User: The target is the nucleocapsid protein: MSHIDRMQVELRDLTDKIVALDSFIGGSPIFPQLEFAQQELMVQQLDAMKAYQLILSARIDLAIETE

The starting antibody Fv, numbered sequentially along each chain, is: VH: EVQLVQSGAEVKKPGSSVKVSCKASGGSSSNLDISWVRQAPGQGLEWMGAIISDDGSTNYAQKFQGRVTITADESTSTAYMELSSLRSEDTAVYYCARPNKYIGFLRYWGQGTLVTVSS VL: NFMLTQPHSVSESPGKTVTISCTRSSGSIGSSGVQWYQQRPGSAPTTVIYENYIRASGVPDRFSGSIDSSSNSASLTISGLKTEDEADYYCQSYDKSVVELVFGGGTKLTVL

Structure prediction before any mutation:
Amino acid sequence: MSHIDRMQVELRDLTDKIVALDSFIGGSPIFPQLEFAQQELMVQQLDAMKAYQLILSARIDLAIETE
Amino acid sequence: EVQLVQSGAEVKKPGSSVKVSCKASGGSSSNLDISWVRQAPGQGLEWMGAIISDDGSTNYAQKFQGRVTITADESTSTAYMELSSLRSEDTAVYYCARPNKYIGFLRYWGQGTLVTVSS
Amino acid sequence: NFMLTQPHSVSESPGKTVTISCTRSSGSIGSSGVQWYQQRPGSAPTTVIYENYIRASGVPDRFSGSIDSSSNSASLTISGLKTEDEADYYCQSYDKSVVELVFGGGTKLTVL
Repeated sequence: MSHIDRMQVELRDLTDKIVALDSFIGGSPIFPQLEFAQQELMVQQLDAMKAYQLILSARIDLAIETE
Repeated sequence: EVQLVQSGAEVKKPGSSVKVSCKASGGSSSNLDISWVRQAPGQGLEWMGAIISDDGSTNYAQKFQGRVTITADESTSTAYMELSSLRSEDTAVYYCARPNKYIGFLRYWGQGTLVTVSS
Repeated sequence: NFMLTQPHSVSESPGKTVTISCTRSSGSIGSSGVQWYQQRPGSAPTTVIYENYIRASGVPDRFSGSIDSSSNSASLTISGLKTEDEADYYCQSYDKSVVELVFGGGTKLTVL
């Protein structure tokens, strides 16, 4: 499996984790029952994961372009 | 950059076949994964099938099974889509597109090839 | 097999915000990634959003993608509408059960 292939698999896995966290924050009745600090950290975690997704996708694009 | 250049427009009679070419350039050209999508006038996008160059496997949409054949020639970096038993309803613009291998999106698109089927 | 359903058309004024929906008939939305394509008249489609959220290179940040698990839908949101955004928009996902790509029916965006 090439380095580019590994990054693409990583992006797919990250996207699944983002959807799972996003759905929990937006739709789980458990989320509003958590401590406020935990709620804030989970929202920040979602933002960090989306930033990671964007950067990883840019790295994939660059790797493909320079092959 | 990755580019997909398709063969020119064609006019065909019902009952005949058409073969559209899609030449890839730029990027990694040793593997030629290509999907084919068509669009009838005023209509939406319709996936027809794809070829995965790693093992030469093809997947065809159920609607086109038995009428479509997708092939690739790695030596020329060219994929082909052949549609047989043409009907007037097959009048459409036919696009080739290069998928992202693991993510299922069509990253790069050809310019499209108009195929007109008329008597 | 699943279908993706989009509104036939949407319209809004320049500078405003529009949301185009994409509802999946069975199975979870976003489970195989949702793509959004823009197609201007006479042109090939171009990618706007892929993997639910990622803007393709060169796409302005006023374009965004989202997932709503409760309605089993994805959305493309365009803020600060410009007349150049007038186009057809298609959502697309992968159907693993039949190994096919599935497109929504398309949405014509008019900017008035």

Model: All structures and effects on binding here are predictions rather than measurements, and may be mistaken.

User: What does heavy N100Y do?

Model: Computed binding goes up sharply, making this variant the incumbent. In CDR-H3, Asn100 only grazes target Gln8. Tyrosine rests against target Gln8, Ile60 and Ile64 and hydrogen-bonds to Asp61. Its ring and hydroxyl seem to suit a greasy patch with an acidic edge.

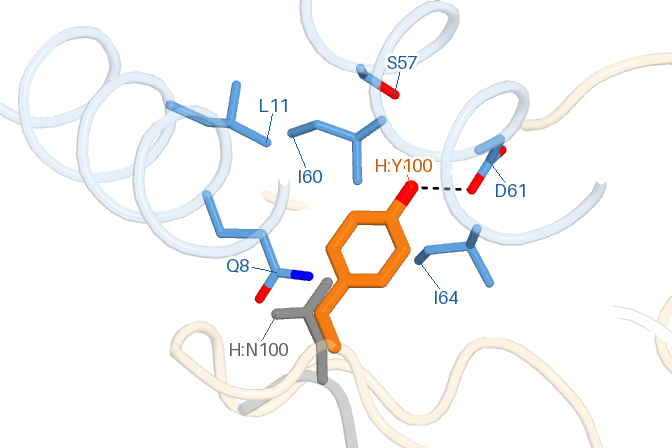
Heavy N100Y, with the old side chain gray, the new one orange, and target residues including Gln8, Ile60, Asp61 and Ile64 blue. Here and below, any dashes link polar atoms that lie close in one sampled model; the text follows the consensus of the predictions, so the two can differ.

User: And heavy Y102K?

Model: Predicted affinity is about the same, so the incumbent stays. Lysine loses the tyrosine's hydrogen bond to target Asp5 but keeps the packing against Met1, Asp5, Gln8 and Val9 and the backbone bond to Gln8. The ring appears dispensable.

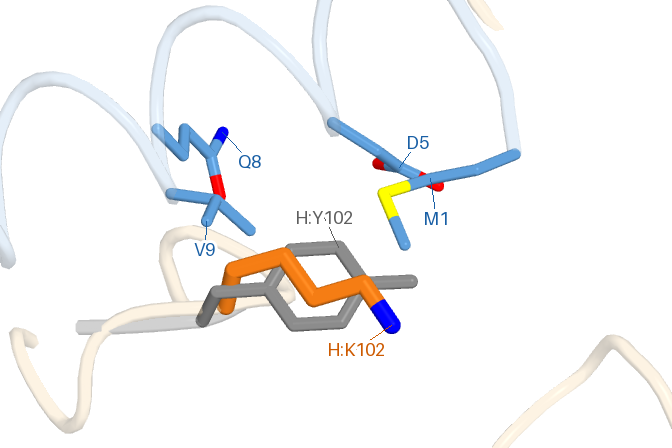
Heavy Y102K beside target Met1, Asp5, Gln8 and Val9.

User: What about heavy Y102G with light N52Y?

Model: The pair is predicted to boost binding, and both edits carry forward. Glycine gives up heavy Tyr102's contacts, while light Tyr52, in CDR-L2, settles against target Thr15 and Val19, which asparagine only brushes. Covering that partly hydrophobic surface may outweigh the loss, but neither edit is tested alone.

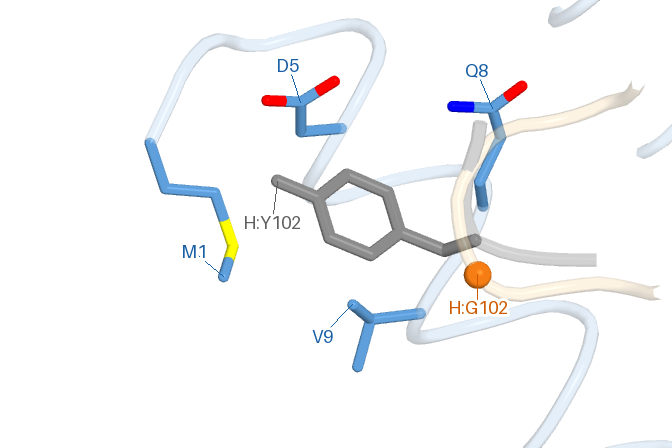
Heavy Y102G beside target Met1, Asp5, Gln8 and Val9.

User: How does light G33P fare?

Model: Computed binding goes down steeply. This CDR-L1 position merely trades a faint contact with target Arg12 for one with Thr15. However, light Ser32 and heavy Ile103 both lose their hold on target Arg12, suggesting that proline cannot adopt the loop shape glycine allows.

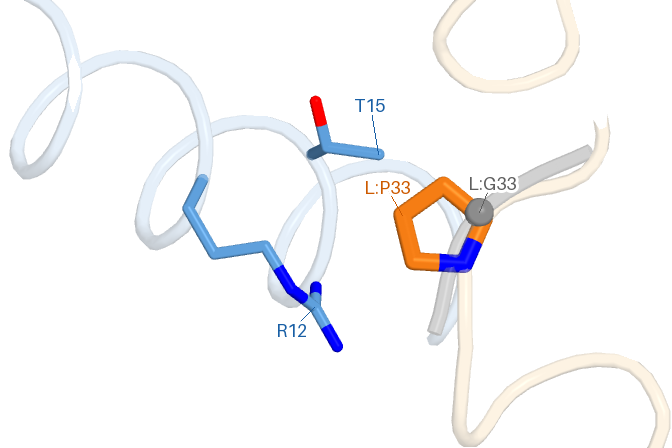
Light G33P near target Arg12 and Thr15.

User: And light Y53R?

Model: It is expected to hurt badly. Light Tyr53 lies against target Ile18 and Lys50 and hydrogen-bonds to Asp22. Arginine keeps only the Lys50 contact and bonds to target Gln53 instead. A flexible, charged chain seems a poor substitute for the ring.

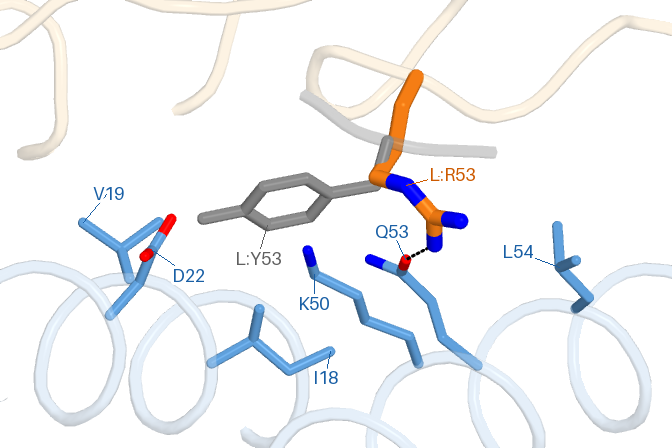
Light Y53R with target Ile18, Asp22, Lys50 and Gln53.

User: What happens with heavy Y100N and K101E?

Model: Predicted affinity is much lower. Heavy Asn100 loses the tyrosine's packing and its hydrogen bonds to target Ser57 and Asp61. Heavy Glu101 contacts target Gln8 but leaves Asp5, perhaps through charge repulsion. Undoing the earlier tyrosine gain could explain much of the drop.

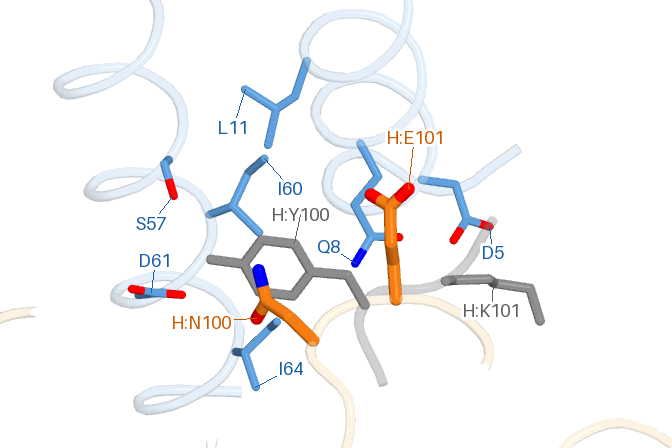
Heavy Y100N and K101E with target Asp5, Gln8, Ser57 and Asp61.

User: And heavy Y100T with light Y53F?

Model: Together they are predicted to diminish binding greatly. Heavy Thr100 only skims target Gln8, Ile60 and Ile64. Light Phe53 keeps the ring's packing but has no hydroxyl for target Asp22. Either loss could contribute.

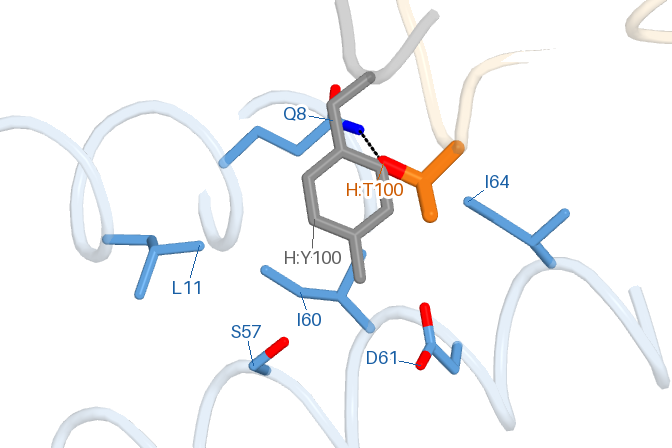
Heavy Y100T facing target Gln8, Ile60, Asp61 and Ile64.

User: What about heavy R107N with light I54T?

Model: Computed binding goes far down. In the incumbent, heavy Arg107 forms salt bridges with target Asp61 and Glu65, and light Ile54 leans on target Gln53 and Leu54. The variant cannot be placed reliably on the target, so blaming lost charge or hydrophobic bulk is only an inference.

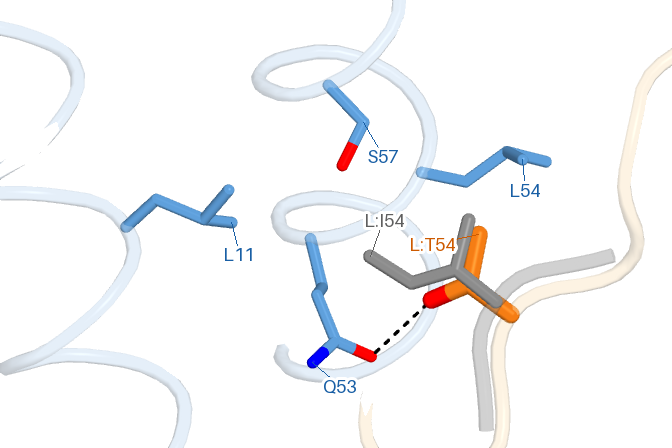
Light I54T near target Leu11, Gln53, Leu54 and Ser57.

User: How do heavy I103F and light Y53H fare?

Model: They are expected to hurt considerably. Heavy Phe103 retains isoleucine's contacts with target Leu11 and Arg12 but not Gln8, and light His53 hardly reaches the tyrosine's partners. The antibody also shifts on the target, making the two effects hard to separate.

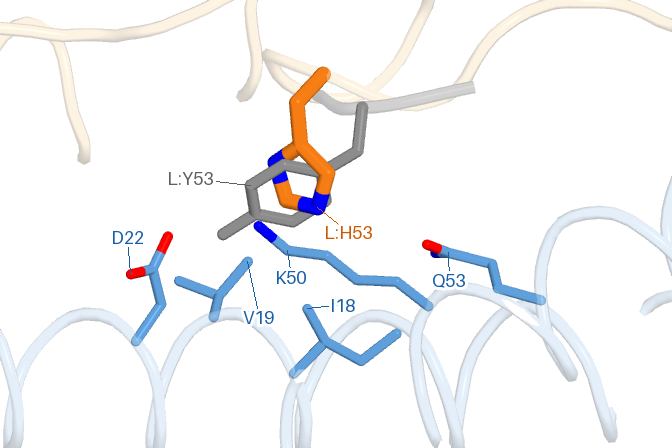
Light Y53H with target Ile18, Asp22 and Lys50.

User: And heavy Y100F?

Model: Predicted affinity is far lower, although only a hydroxyl is removed. The hydrogen bonds to target Ser57 and Asp61 vanish, and the ring leaves Gln8, Leu11 and Ile60, resting on just Asp61 and Ile64. Heavy Ile103 loses its packing too. The hydroxyl probably anchors the ring and, through it, the loop.

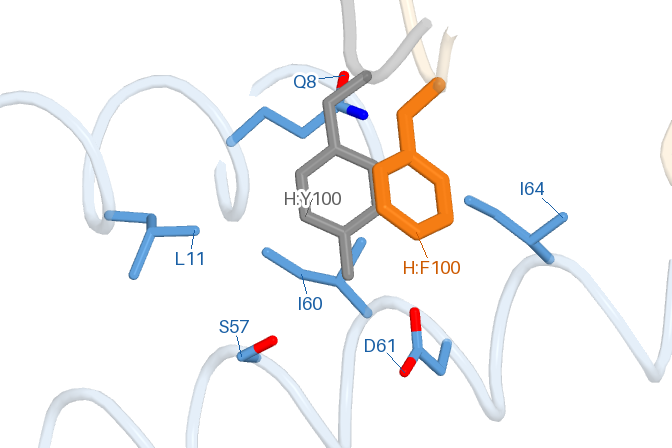
Heavy Y100F facing target Gln8, Ser57, Asp61 and Ile64.

User: What does heavy K101R do?

Model: Computed binding is essentially unchanged, and the incumbent keeps lysine. Arginine preserves the backbone bond to target Gln8 and turns packing against Asp5 into a salt bridge. Either positive side chain seems acceptable beside this acid.

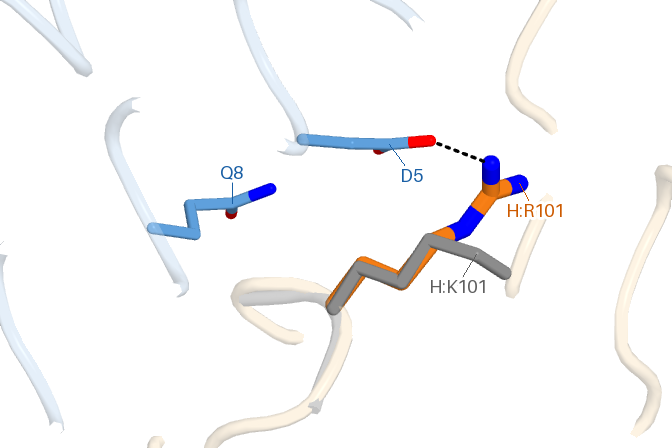
Heavy K101R beside target Asp5 and Gln8.

User: What about heavy R98I with light I54S?

Model: This variant is predicted to diminish binding severely. Beforehand, heavy Arg98 just brushes target Ile64, and light Ile54 sits against target Gln53 and Leu54. No dependable model of the new complex emerges, so contacts cannot explain the drop.

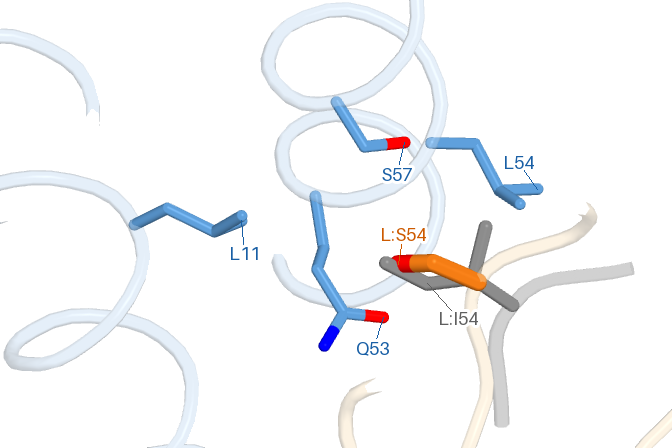
Light I54S near target Leu11, Gln53, Leu54 and Ser57.

User: And heavy K101S with light I29L?

Model: Computed binding goes down a long way. Heavy Ser101 touches target Gln8 but loses lysine's backbone bond there and its contact with Asp5, while neighbouring heavy Tyr100 loses part of its grip. Light position 29 has no stable target contact either way, though an effect on loop shape remains possible.

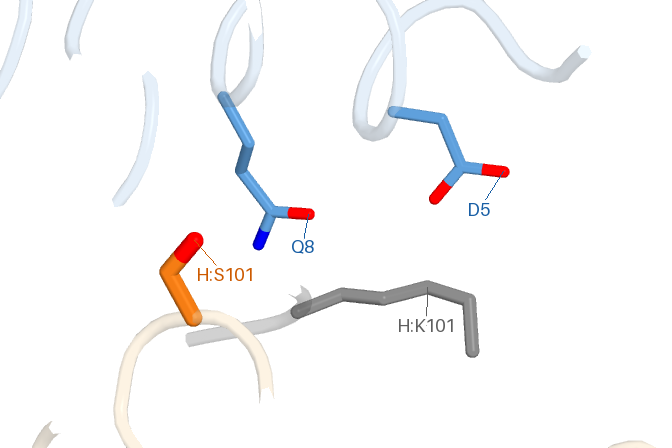
Heavy K101S beside target Asp5 and Gln8.

User: What happens with light E51R and Y52M?

Model: Predicted affinity is much lower, with no trustworthy placement of the antibody. Light Glu51 forms a salt bridge with target Arg12, so arginine there plausibly turns attraction into repulsion. Methionine also replaces the ring covering target Thr15 and Val19, and its share of the loss is unknown.

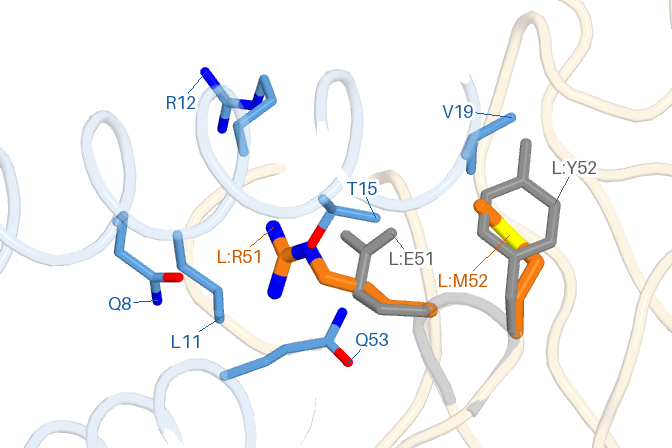
Light E51R and Y52M with target Arg12, Thr15, Val19 and Gln53.

User: And heavy Y108A?

Model: It is expected to hurt greatly. Heavy Tyr108 lies against target Ile64 and Glu65 and hydrogen-bonds to the latter, whereas alanine makes no lasting contact. Heavy Ser28 and Tyr100 also lose contacts, so the ring may brace the surrounding loops.

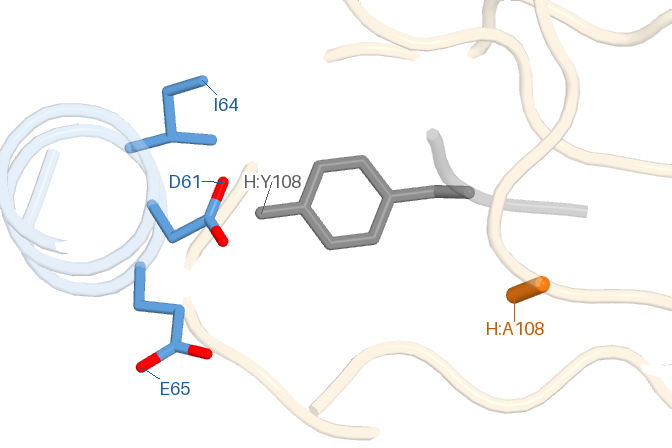
Heavy Y108A near target Asp61, Ile64 and Glu65.

User: How does light S32Y fare?

Model: Computed binding goes down. Light Ser32 makes a backbone hydrogen bond with target Arg12, which tyrosine only grazes. The bulkier residue may keep the loop from approaching closely.

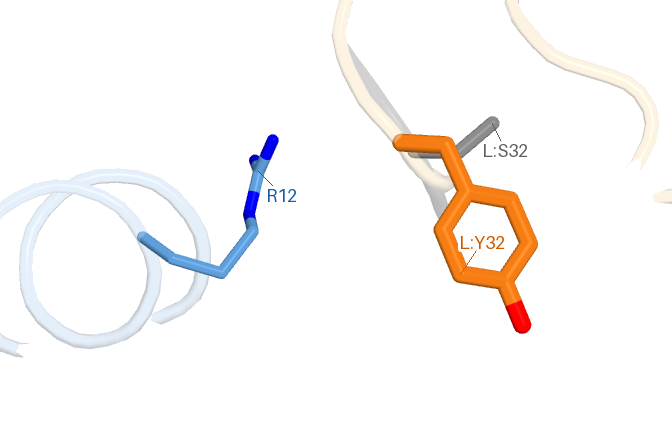
Light S32Y beside target Arg12.

User: What about heavy P99L and F105V?

Model: Predicted affinity is higher, and this variant becomes the incumbent. Neither CDR-H3 position steadily touches the target, before or after. Elsewhere, heavy Asn31 and Arg98 gain packing against target Ile4 and Ile64, respectively, but heavy Tyr100 and Arg107 lose some contacts and heavy Asp54 approaches the like-charged target Asp5. These mixed changes do not explain the gain; the pair may reshape the loop.

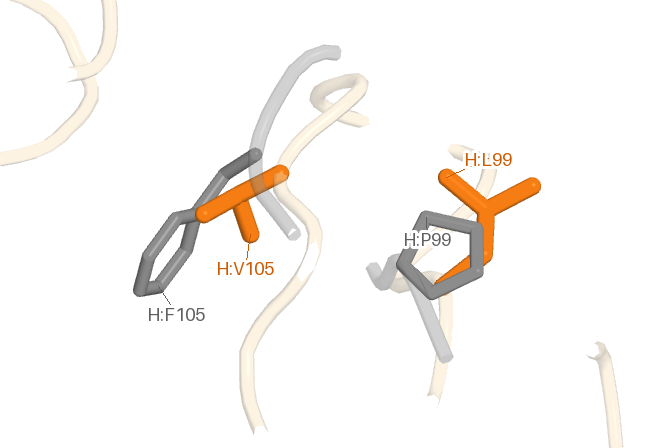
Heavy P99L and F105V, with no target residue close enough to draw.

User: Which design comes out best overall?

Model: The one carrying heavy P99L, N100Y, Y102G and F105V plus light N52Y, whose predicted affinity is far higher than the start's: VH: EVQLVQSGAEVKKPGSSVKVSCKASGGSSSNLDISWVRQAPGQGLEWMGAIISDDGSTNYAQKFQGRVTITADESTSTAYMELSSLRSEDTAVYYCARLYKGIGVLRYWGQGTLVTVSS VL: NFMLTQPHSVSESPGKTVTISCTRSSGSIGSSGVQWYQQRPGSAPTTVIYEYYIRASGVPDRFSGSIDSSSNSASLTISGLKTEDEADYYCQSYDKSVVELVFGGGTKLTVL

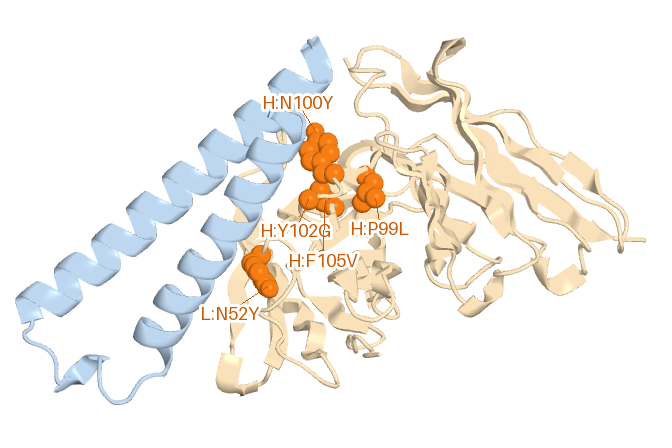
The final complex, with the target pale blue, the antibody pale orange and side chains that differ from the start as orange spheres.

User: What does this target want from a binder?

Model: The predictions favor tyrosines that cover hydrophobic patches on its helices while bonding to nearby acids. The clearest is heavy Tyr100, against target Ile60, Ile64 and Asp61, where even phenylalanine falls well short. Light Tyr53 does similar work at target Ile18 and Asp22. Light Tyr52 covers target Thr15 and Val19, and heavy Ile103 and light Ile54 add hydrophobic packing around target Leu11.

They also favor complementary charges: light Glu51 opposite target Arg12, heavy Arg107 opposite target Asp61, and lysine or arginine at heavy 101 beside target Asp5. Heavy 102 needs no large side chain.

The models argue against proline at light 33, tyrosine at light 32, arginine at light 53 and alanine at heavy 108. Reversed charges and small polar residues at light 54 also look risky, though that evidence comes only from paired edits.